The target was a bacterial NADH:ubiquinone oxidoreductase intermediate-associated protein 30 domain-containing protein.

Target sequence: MNKLNILFVLISIFMNGQSIDIINPENGVGVKNWSIINDDVMGGVSSSSISINNENNIVFSGFLSLKYNGGFASSRLNYSEKTLLGVKSFKIKFRGDGNTYKLRLRQNNRRASYSYNFKSLRGRWIEKTILINDFKPTWRGNTYINYPELQIEKINTIGLQISDKQEGEFKLELKYLKALY

Starting minibinder sequence: QEEPGDAPLLEAMMELAYLVNDARQTGDARRGARQLRETFEQDYEDLVRGITERQRRRLDRAYERLLRRIERQ

Predicted structure:
Amino acid sequence: MNKLNILFVLISIFMNGQSIDIINPENGVGVKNWSIINDDVMGGVSSSSISINNENNIVFSGFLSLKYNGGFASSRLNYSEKTLLGVKSFKIKFRGDGNTYKLRLRQNNRRASYSYNFKSLRGRWIEKTILINDFKPTWRGNTYINYPELQIEKINTIGLQISDKQEGEFKLELKYLKALY
Amino acid sequence: QEEPGDAPLLEAMMELAYLVNDARQTGDARRGARQLRETFEQDYEDLVRGITERQRRRLDRAYERLLRRIERQ
């Protein structure tokens, strides 16, 4: 365990009103270990990628095609940090194209993803605070009643998804995703 | 706004794609194939809820194709 890394985490929490970066390319956090998962599983031809642009934003972009009964694109960041215990909310800063995107959280022992839909406004930066309880436990688009609460410290993936039956180019820029205590 | 009626197959296929991705993360073809088989069987009733027989056959064919792909790797 690196004493300097521990110190930086403690200082960041103090200075940011007790927050920690989950994705923040400016600080080199959350830039690697993304997996692309698109509709090729069903014979679709949508494409997507994760990149970092010259403004140090994560860029989730591609082409959404409804051909061959497709119509989704997604990416997942593998996540295993245990520093999330006690987190109350996320703060996300993004700029999109007018599409609605999903932020999805998964934990190891649960089939449901905990999902939050967010609408973008073309070309505008939006910052939004999302309470842990705003995520809905969903499986195949259905919200489960009485499903266990999200245990944020057990999240093992964080996902971005588009599947709104739209066609054409899509682009979502993410400046950061921060967890707030 | 999402339109009703199109989402169940798309969502089932998304969940299958996630199961396949998880299986690939095991790093071993035999273990990955076993995991995919087991998790797909566990989830099957939920995966097929609300889709037609034709859509179910499409899901089943996709699963078989993807399982064979993992077994070959």
């Amino acid at each position: 365990m690196n004493k300097l890394n521990i110190l930086f985490v403690l200082i960041s929490i103090f200075m940011n009103g007790q927050s920690i970066d989950i994705i923040n390319p400016e600080n080199g956090v959350g830039v690697k270990n993304w997996s692309i998962i698109n509709d090729d599983v069903m014979g679709g031809v949508s494409s997507s990628s994760i990149s970092i642009n010259n403004e140090n934003n994560i860029v989730f972009s591609g082409f959404l095609s409804l051909k061959y009964n497709g119509g989704f694109a997604s990416s997942r960041l593998n996540y295993s940090e245990k520093t999330l215990l006690g987190v109350k909310s996320f703060k996300i800063k993004f700029r999109g194209d007018g599409n609605t995107y999903k932020l999805r959280l998964r934990q190891n022992n649960r089939r449901a993803s905990y999902s939050y839909n967010f609408k973008s406004l073309r070309g505008r930066w939006i910052e939004k605070t999302i309470l842990i309880n705003d995520f809905k436990p969903t499986w195949r688009g259905n919200t489960y009643i009485n499903y266990p609460e999200l245990q944020i410290e057990k999240i093992n993936t964080i996902g971005l998804q588009i599947s709104d039956k739209q066609e054409g180019e899509f682009k979502l820029e993410l400046k950061y995703l921060k967890a707030l205590y | 706004q999402e339109e009703p009626g199109d989402a169940p197959l798309l969502e089932a296929m998304m969940e299958l794609a996630y199961l396949v991705n998880d299986a690939r993360q095991t790093g071993d073809a035999r273990r990955g194939a076993r995991q995919l088989r087991e998790t797909f069987e566990q989830d099957y009733e939920d995966l097929v809820r609300g889709i037609t027989e034709r859509q179910r056959r499409r899901l089943d064919r996709a699963y078989e194709r993807l399982l064979r792909r993992i077994e070959r790797q």

All structures and binding effects described here were computed, not measured.

## Variant 1: L9F

The replacement L9F, in the binder's first helix, improved the modelled interface. Leucine had made no steady contact with the target, whereas phenylalanine rested against target M42. The larger ring probably helped by covering more of that hydrophobic methionine. Elsewhere, binder E15 gained a salt bridge to target R106. This variant became the incumbent, the design on which further replacements were made.

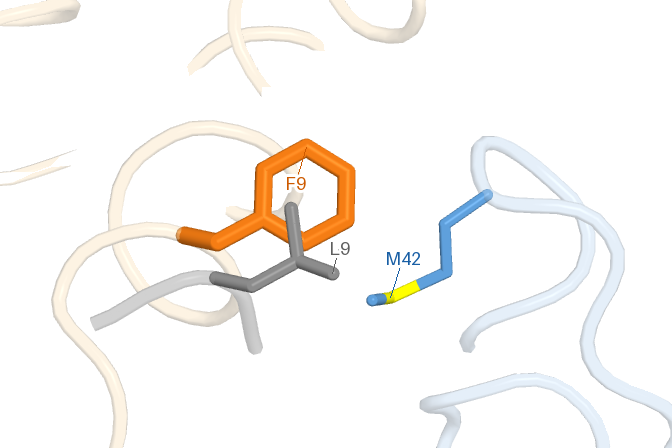
L9F beside target M42, with the old side chain in gray, the new one in orange and the target in blue. These views use one predicted model apiece and draw its polar contacts as dashes; some don't hold up in repeat predictions, and the text doesn't count them.

## Variant 2: E3I

E3I left the score essentially unchanged. The glutamate, in the binder's opening loop, had no lasting partner, while the isoleucine touched target N117. An extra contact from a presumably flexible end of the chain seemed to be worth little, and the incumbent stayed.

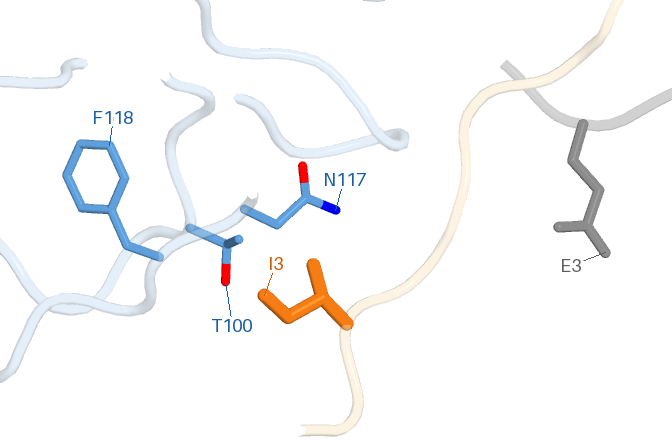
E3I near target T100, N117 and F118, with the old binder laid onto the new pose.

## Variant 3: E15D/L66P

The pair E15D/L66P gave a poorer predicted binder. In helix 1, the shorter aspartate still touched target W139 and hydrogen-bonded to the backbone of target R140, but lost the salt bridge to target R106. In helix 3, proline only grazed target V41, where leucine had been seated. The binder also shifted, losing further contacts with target V41 and M42. Both the acid's shorter reach and proline's tendency to break helices were plausible causes, and neither replacement was kept.

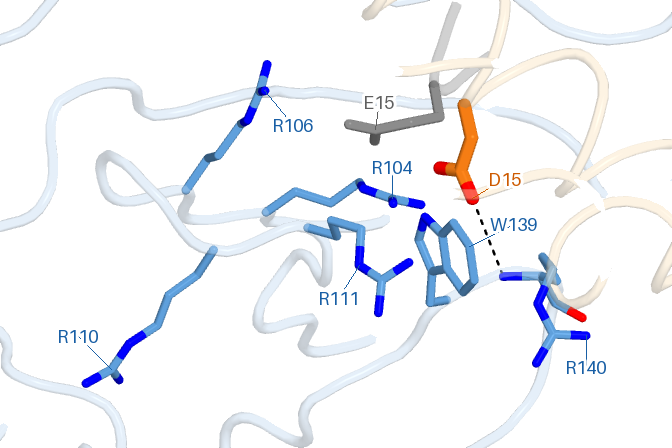
E15D among target residues including R104, R106, W139 and R140.

## Variant 4: M13S

M13S was favored by the calculation. Methionine at this helix 1 position had touched both V41 and M42 of the target, and serine touched only M42. However, binder L59 and A62, in helix 3, now also met target M42. The smaller side chain may have made room for the target's methionine to settle between the two helices. M13S joined L9F in the incumbent.

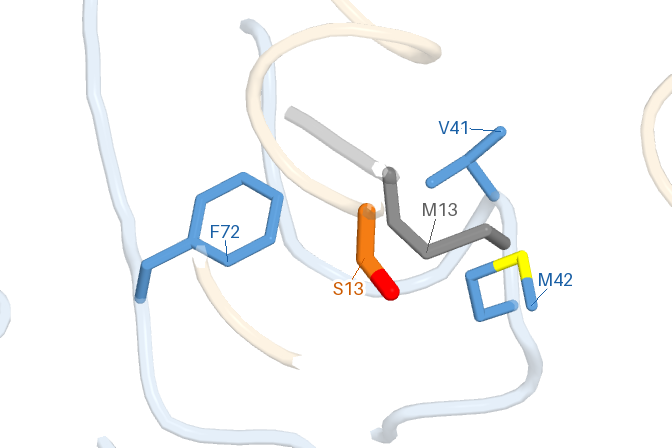
M13S with target V41, M42 and F72.

## Variant 5: L59A

With L59A, the modelled interface deteriorated sharply. The leucine in helix 3 had pressed against target M42, which alanine could hardly reach. Farther away, binder Q25 lost its hydrogen bonds to target S35 and N78. Trimming the leucine probably removed one wall of the hydrophobic pocket around the target's methionine. The incumbent kept L59.

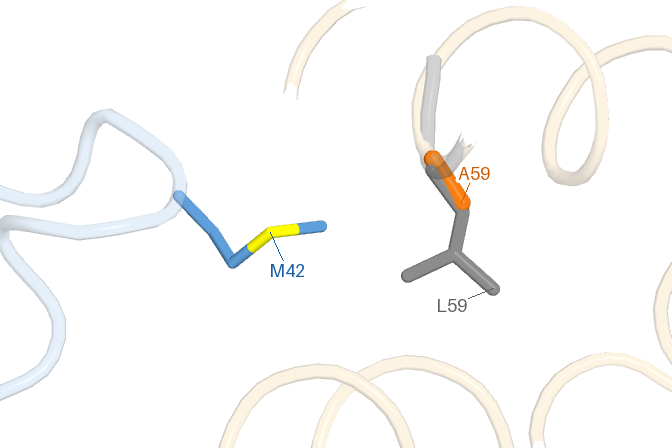
L59A next to target M42.

## Variant 6: D22M/L47E

D22M/L47E was expected to be a far weaker binder, and it was dropped. It could not be placed reliably on the target, so only the old contacts offered clues. Binder D22, in helix 1, had formed salt bridges with target R76 and R106, which an uncharged methionine cannot do. Binder L47, in helix 2, had merely brushed target R140. Losing the aspartate's charge was a likely cause, although the new glutamate could have contributed.

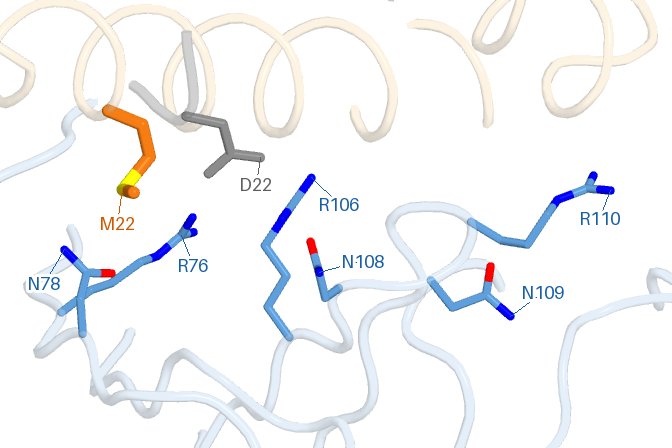
D22M with nearby target residues including R76, R106, N108 and N109.

## Variant 7: Y18S/L66Q

Y18S/L66Q came out about level with the incumbent and was not adopted. The helix 1 tyrosine had lain against target I37, R104 and R106 and hydrogen-bonded to target S74, R104 and Q161. Serine offered just a hydrogen bond to target R76. At binder position 66, glutamine preserved leucine's contact with target V41. Either the tyrosine mattered less than its contacts suggested, or the two replacements offset each other.

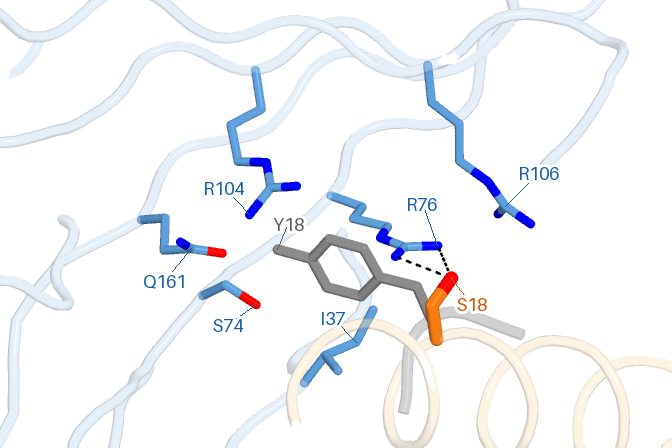
Y18S surrounded by target I37, S74, R76, R104, R106 and Q161.

## Variant 8: E11D

The calculation was indifferent to E11D. Both acids at this helix 1 position leaned on target R140, so shortening the side chain preserved its charge and its partner, which may explain the tie. Binder D46 traded a contact with target Y144 for one with target W139. The incumbent stood.

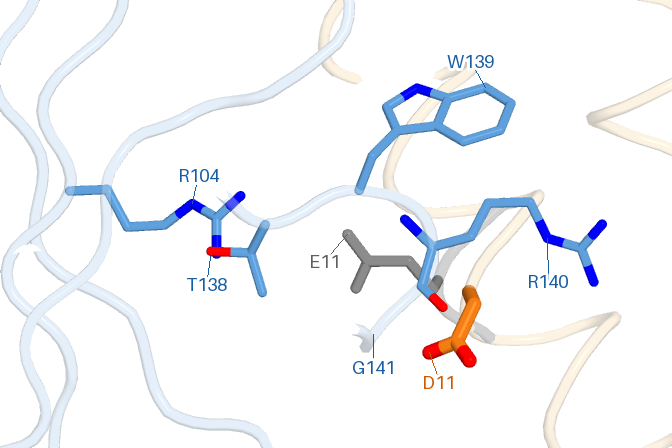
E11D near target R104, T138, W139, R140 and G141.

## Variant 9: E15W

E15W was inferior by the score. In the incumbent, this helix 1 glutamate formed a salt bridge with target R104 and touched target R111. Tryptophan kept the latter contact and added one with target W139, but gave up the charge pair. In such an arginine-rich patch, a negative charge appeared more useful than a broad aromatic surface, and E15 was retained.

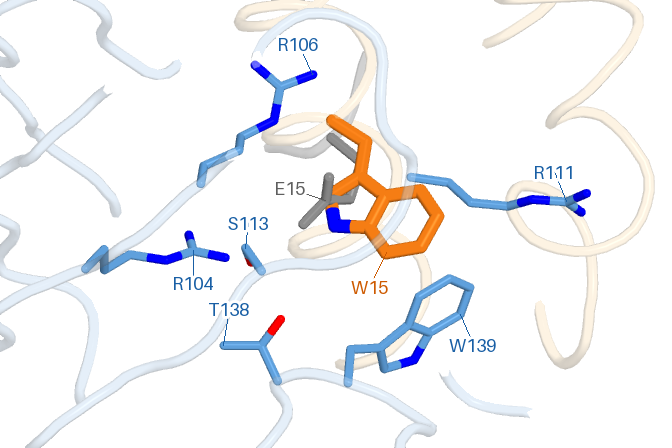
E15W among target residues including R104, R106, R111 and W139.

## Variant 10: M14I/L66Q

Combining M14I with L66Q produced a better predicted binder. In helix 1, isoleucine kept methionine's contact with target F72 and also reached target Q161. In helix 3, glutamine lay against target V41 as leucine had, while its amide added a hydrogen bond to that residue's backbone. Binder E11 also gained a salt bridge to target K102, though binder Y18 lost its hydrogen bond to target Q161.

A closer fit at position 14 or the polar bond at position 66 could have supplied the gain, but neither replacement was tested alone. Both entered the incumbent.

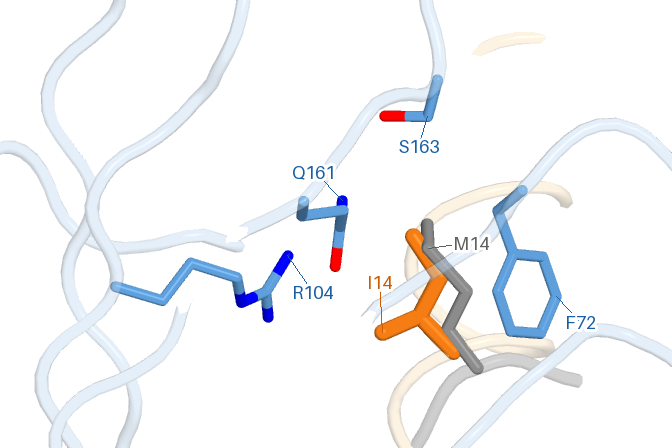
M14I with target F72, R104, Q161 and S163.

## Variant 11: E11D/Q42A

E11D/Q42A made no appreciable difference to predicted binding. Aspartate lost the salt bridge that binder E11 had made with target K102, and alanine in helix 2 lost glutamine's hydrogen bond to target R111. A new salt bridge between binder E15 and target R104 may have compensated, or the lost bonds may have contributed little. Neither replacement was carried forward.

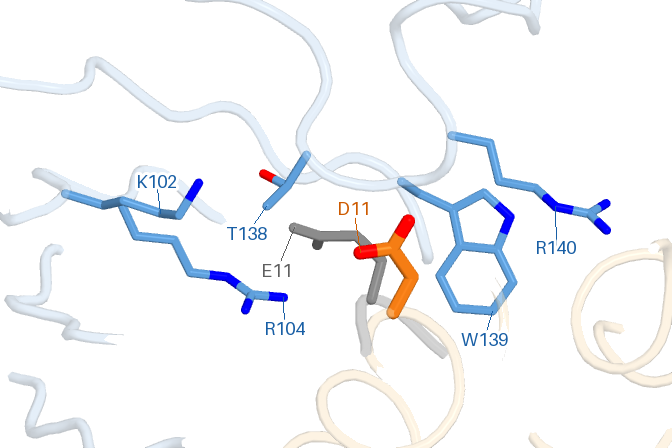
E11D beside target K102, R104, T138, W139 and R140.

## Variant 12: E11D/R31A

E11D/R31A roughly matched the incumbent, which stayed in place. The aspartate again lacked the salt bridge to target K102, but here it touched target T138 and W139 and hydrogen-bonded to the latter's backbone. Binder position 31, in helix 2, had no steady target partner as either arginine or alanine, consistent with the lack of effect.

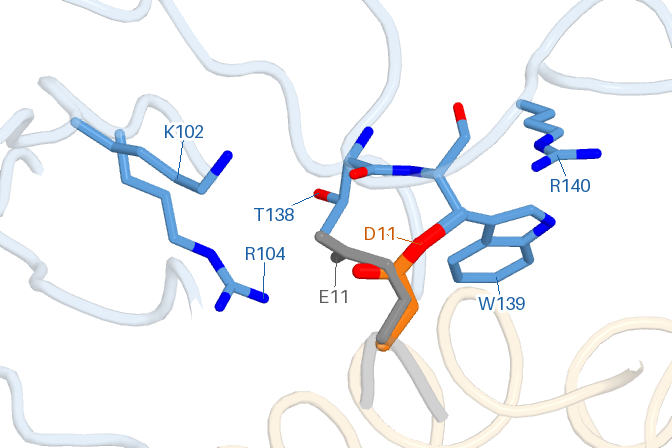
E11D with target K102, R104 and the stretch from T138 to R140.

## Variant 13: A12L/I14Q

The calculation disfavored A12L/I14Q, both in helix 1. Alanine had made no steady contact, and leucine only skimmed target R111. Glutamine stayed against target F72 and formed hydrogen bonds to target R104 and Q161, while binder V20 lost touch with target V41. New hydrogen bonds do not always repay the cost of taking a polar group out of water, so isoleucine may have suited this site better. The leucine could also have been responsible, and both replacements were discarded.

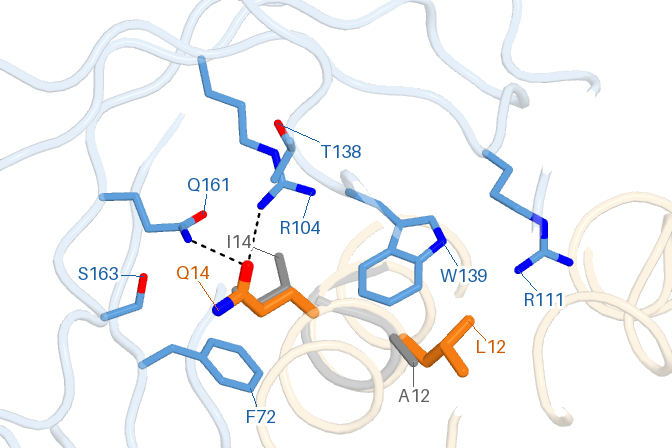
I14Q and A12L with target residues including F72, R104, R111 and Q161.

## Variant 14: N21F

N21F was neither superior nor inferior by the score. The helix 1 asparagine had touched target I37 and hydrogen-bonded to target R76. Phenylalanine spread across the target's strand residues S35, I37 and R76, while binder Q25 lost its hydrogen bond to target S35. Broader surface contact apparently balanced the lost polar bonds, and the incumbent kept N21.

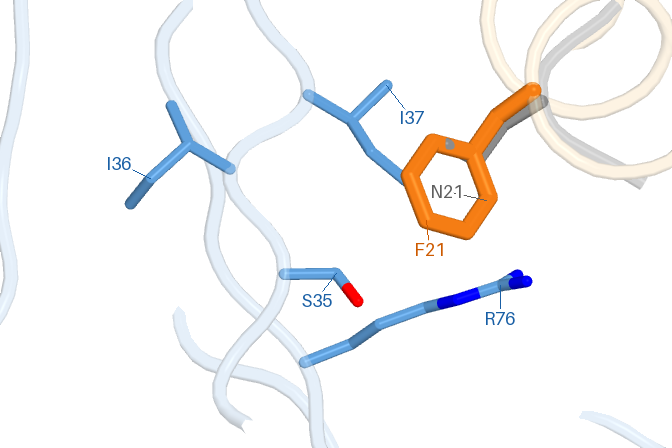
N21F against target S35, I36, I37 and R76.

## Variant 15: S13M/L59V

S13M/L59V made a much poorer predicted binder and was rejected. Methionine touched target V41 as well as M42, serine's only partner, but valine lost leucine's hold on target M42. The salt bridge from binder E11 to target K102 also disappeared. The individual shares were unresolved, but the result agreed with the earlier single replacements, which favored a small residue at binder position 13 and leucine at 59.

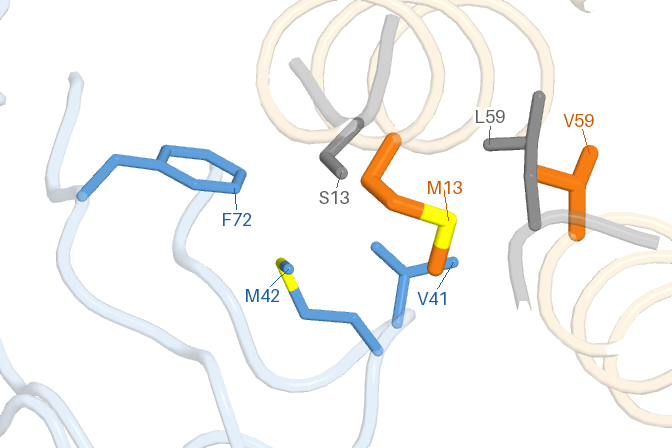
S13M and L59V around target V41, M42 and F72.

## Variant 16: Q42A

On its own, Q42A left the modelled interface about as good as before. The helix 2 glutamine's hydrogen bond to target R111 gave way to a glancing contact, with no other contacts gained or lost. That bond therefore seemed dispensable, perhaps because water could take its place. The incumbent was unchanged.

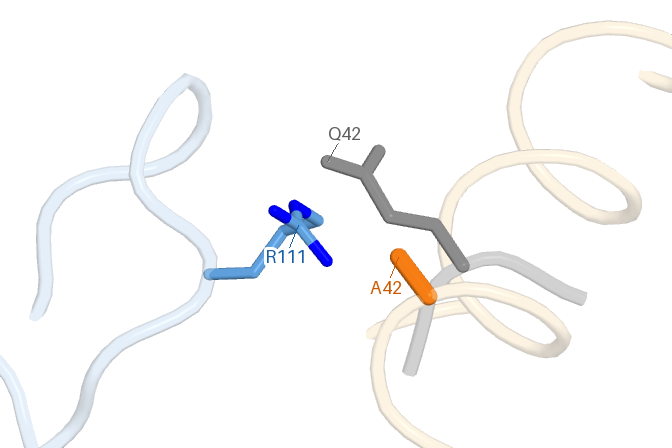
Q42A next to target R111.

## Variant 17: A17I

A17I was strongly disfavored by the calculation. The helix 1 alanine had sat against target V41 and F72, and isoleucine touched both of these plus target M42. Yet binder E11 lost its salt bridge to target K102, and binder N21 its hydrogen bond to target R76. The branched side chain probably acted as a wedge in a space suited to a methyl group. Alanine remained in the incumbent.

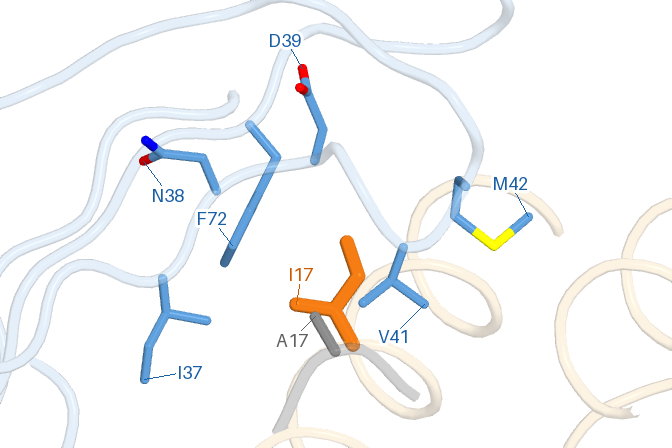
A17I among target residues including I37, V41, M42 and F72.

## Variant 18: A7K

A7K was expected to bind about as well as the incumbent. Alanine, early in helix 1, had no regular contact with the target, whereas lysine brought a positive charge near target R140. Any repulsion appeared mild, possibly because both long side chains could move. The replacement was not kept.

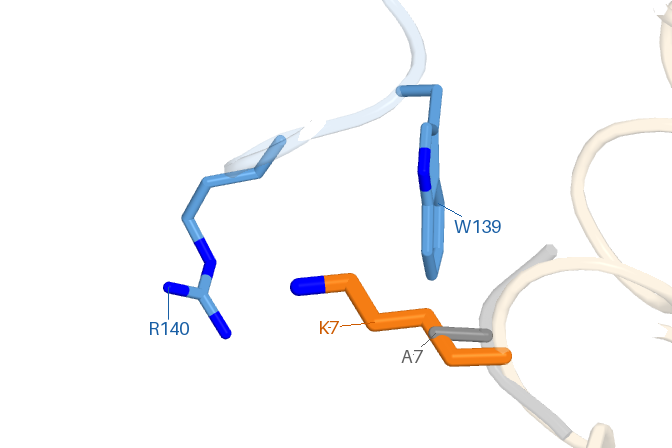
A7K near target W139 and R140.

## What the predictions favored

The best design overall was variant 10, carrying L9F/M13S/M14I/L66Q. It was a far better predicted binder than the starting design, and its interface was modelled with confidence.

Final sequence: QEEPGDAPFLEASIELAYLVNDARQTGDARRGARQLRETFEQDYEDLVRGITERQRRRLDRAYERQLRRIERQ

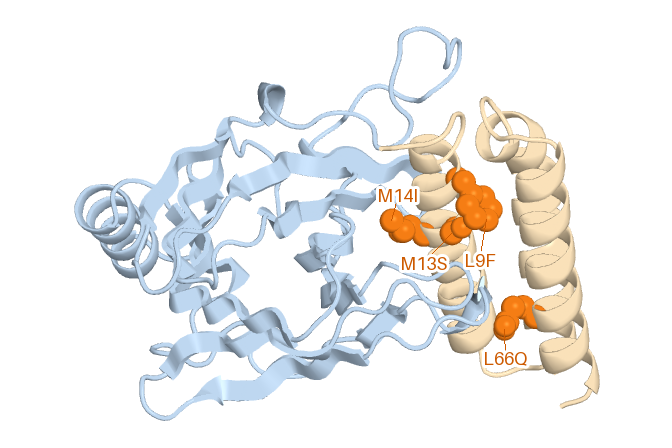
The whole final complex, with the target in pale blue, the binder in pale orange and the side chains that differ from the start as orange spheres.

Above all, the predictions favored a well-fitted pocket around target V41, M42 and F72. On the binder, this meant large hydrophobic side chains at F9 and L59, with small ones at S13 and A17 apparently leaving room for the target. Binder I14 and Q66 were favored as a pair, placing a hydrophobic group against target F72 and a hydrogen-bonding amide at the backbone of target V41.

The predictions also favored acids facing the target's arginines. Binder E15 paired with target R104 or R106, and binder D22 with target R76 and R106, although D22 was changed only alongside another residue. Binder D43 formed a salt bridge with target R111 but was never varied. Positions 3, 7, 11, 21, 31 and 42 of the binder tolerated the replacements tried.

By these calculations, the binder changes to avoid were added bulk at 13 or 17, a shorter side chain at 59, and an aromatic ring in place of the acid at 15. Proline at 66, glutamine at 14 and loss of the charge at 22 were also suspect, though each was seen only in a pair of replacements.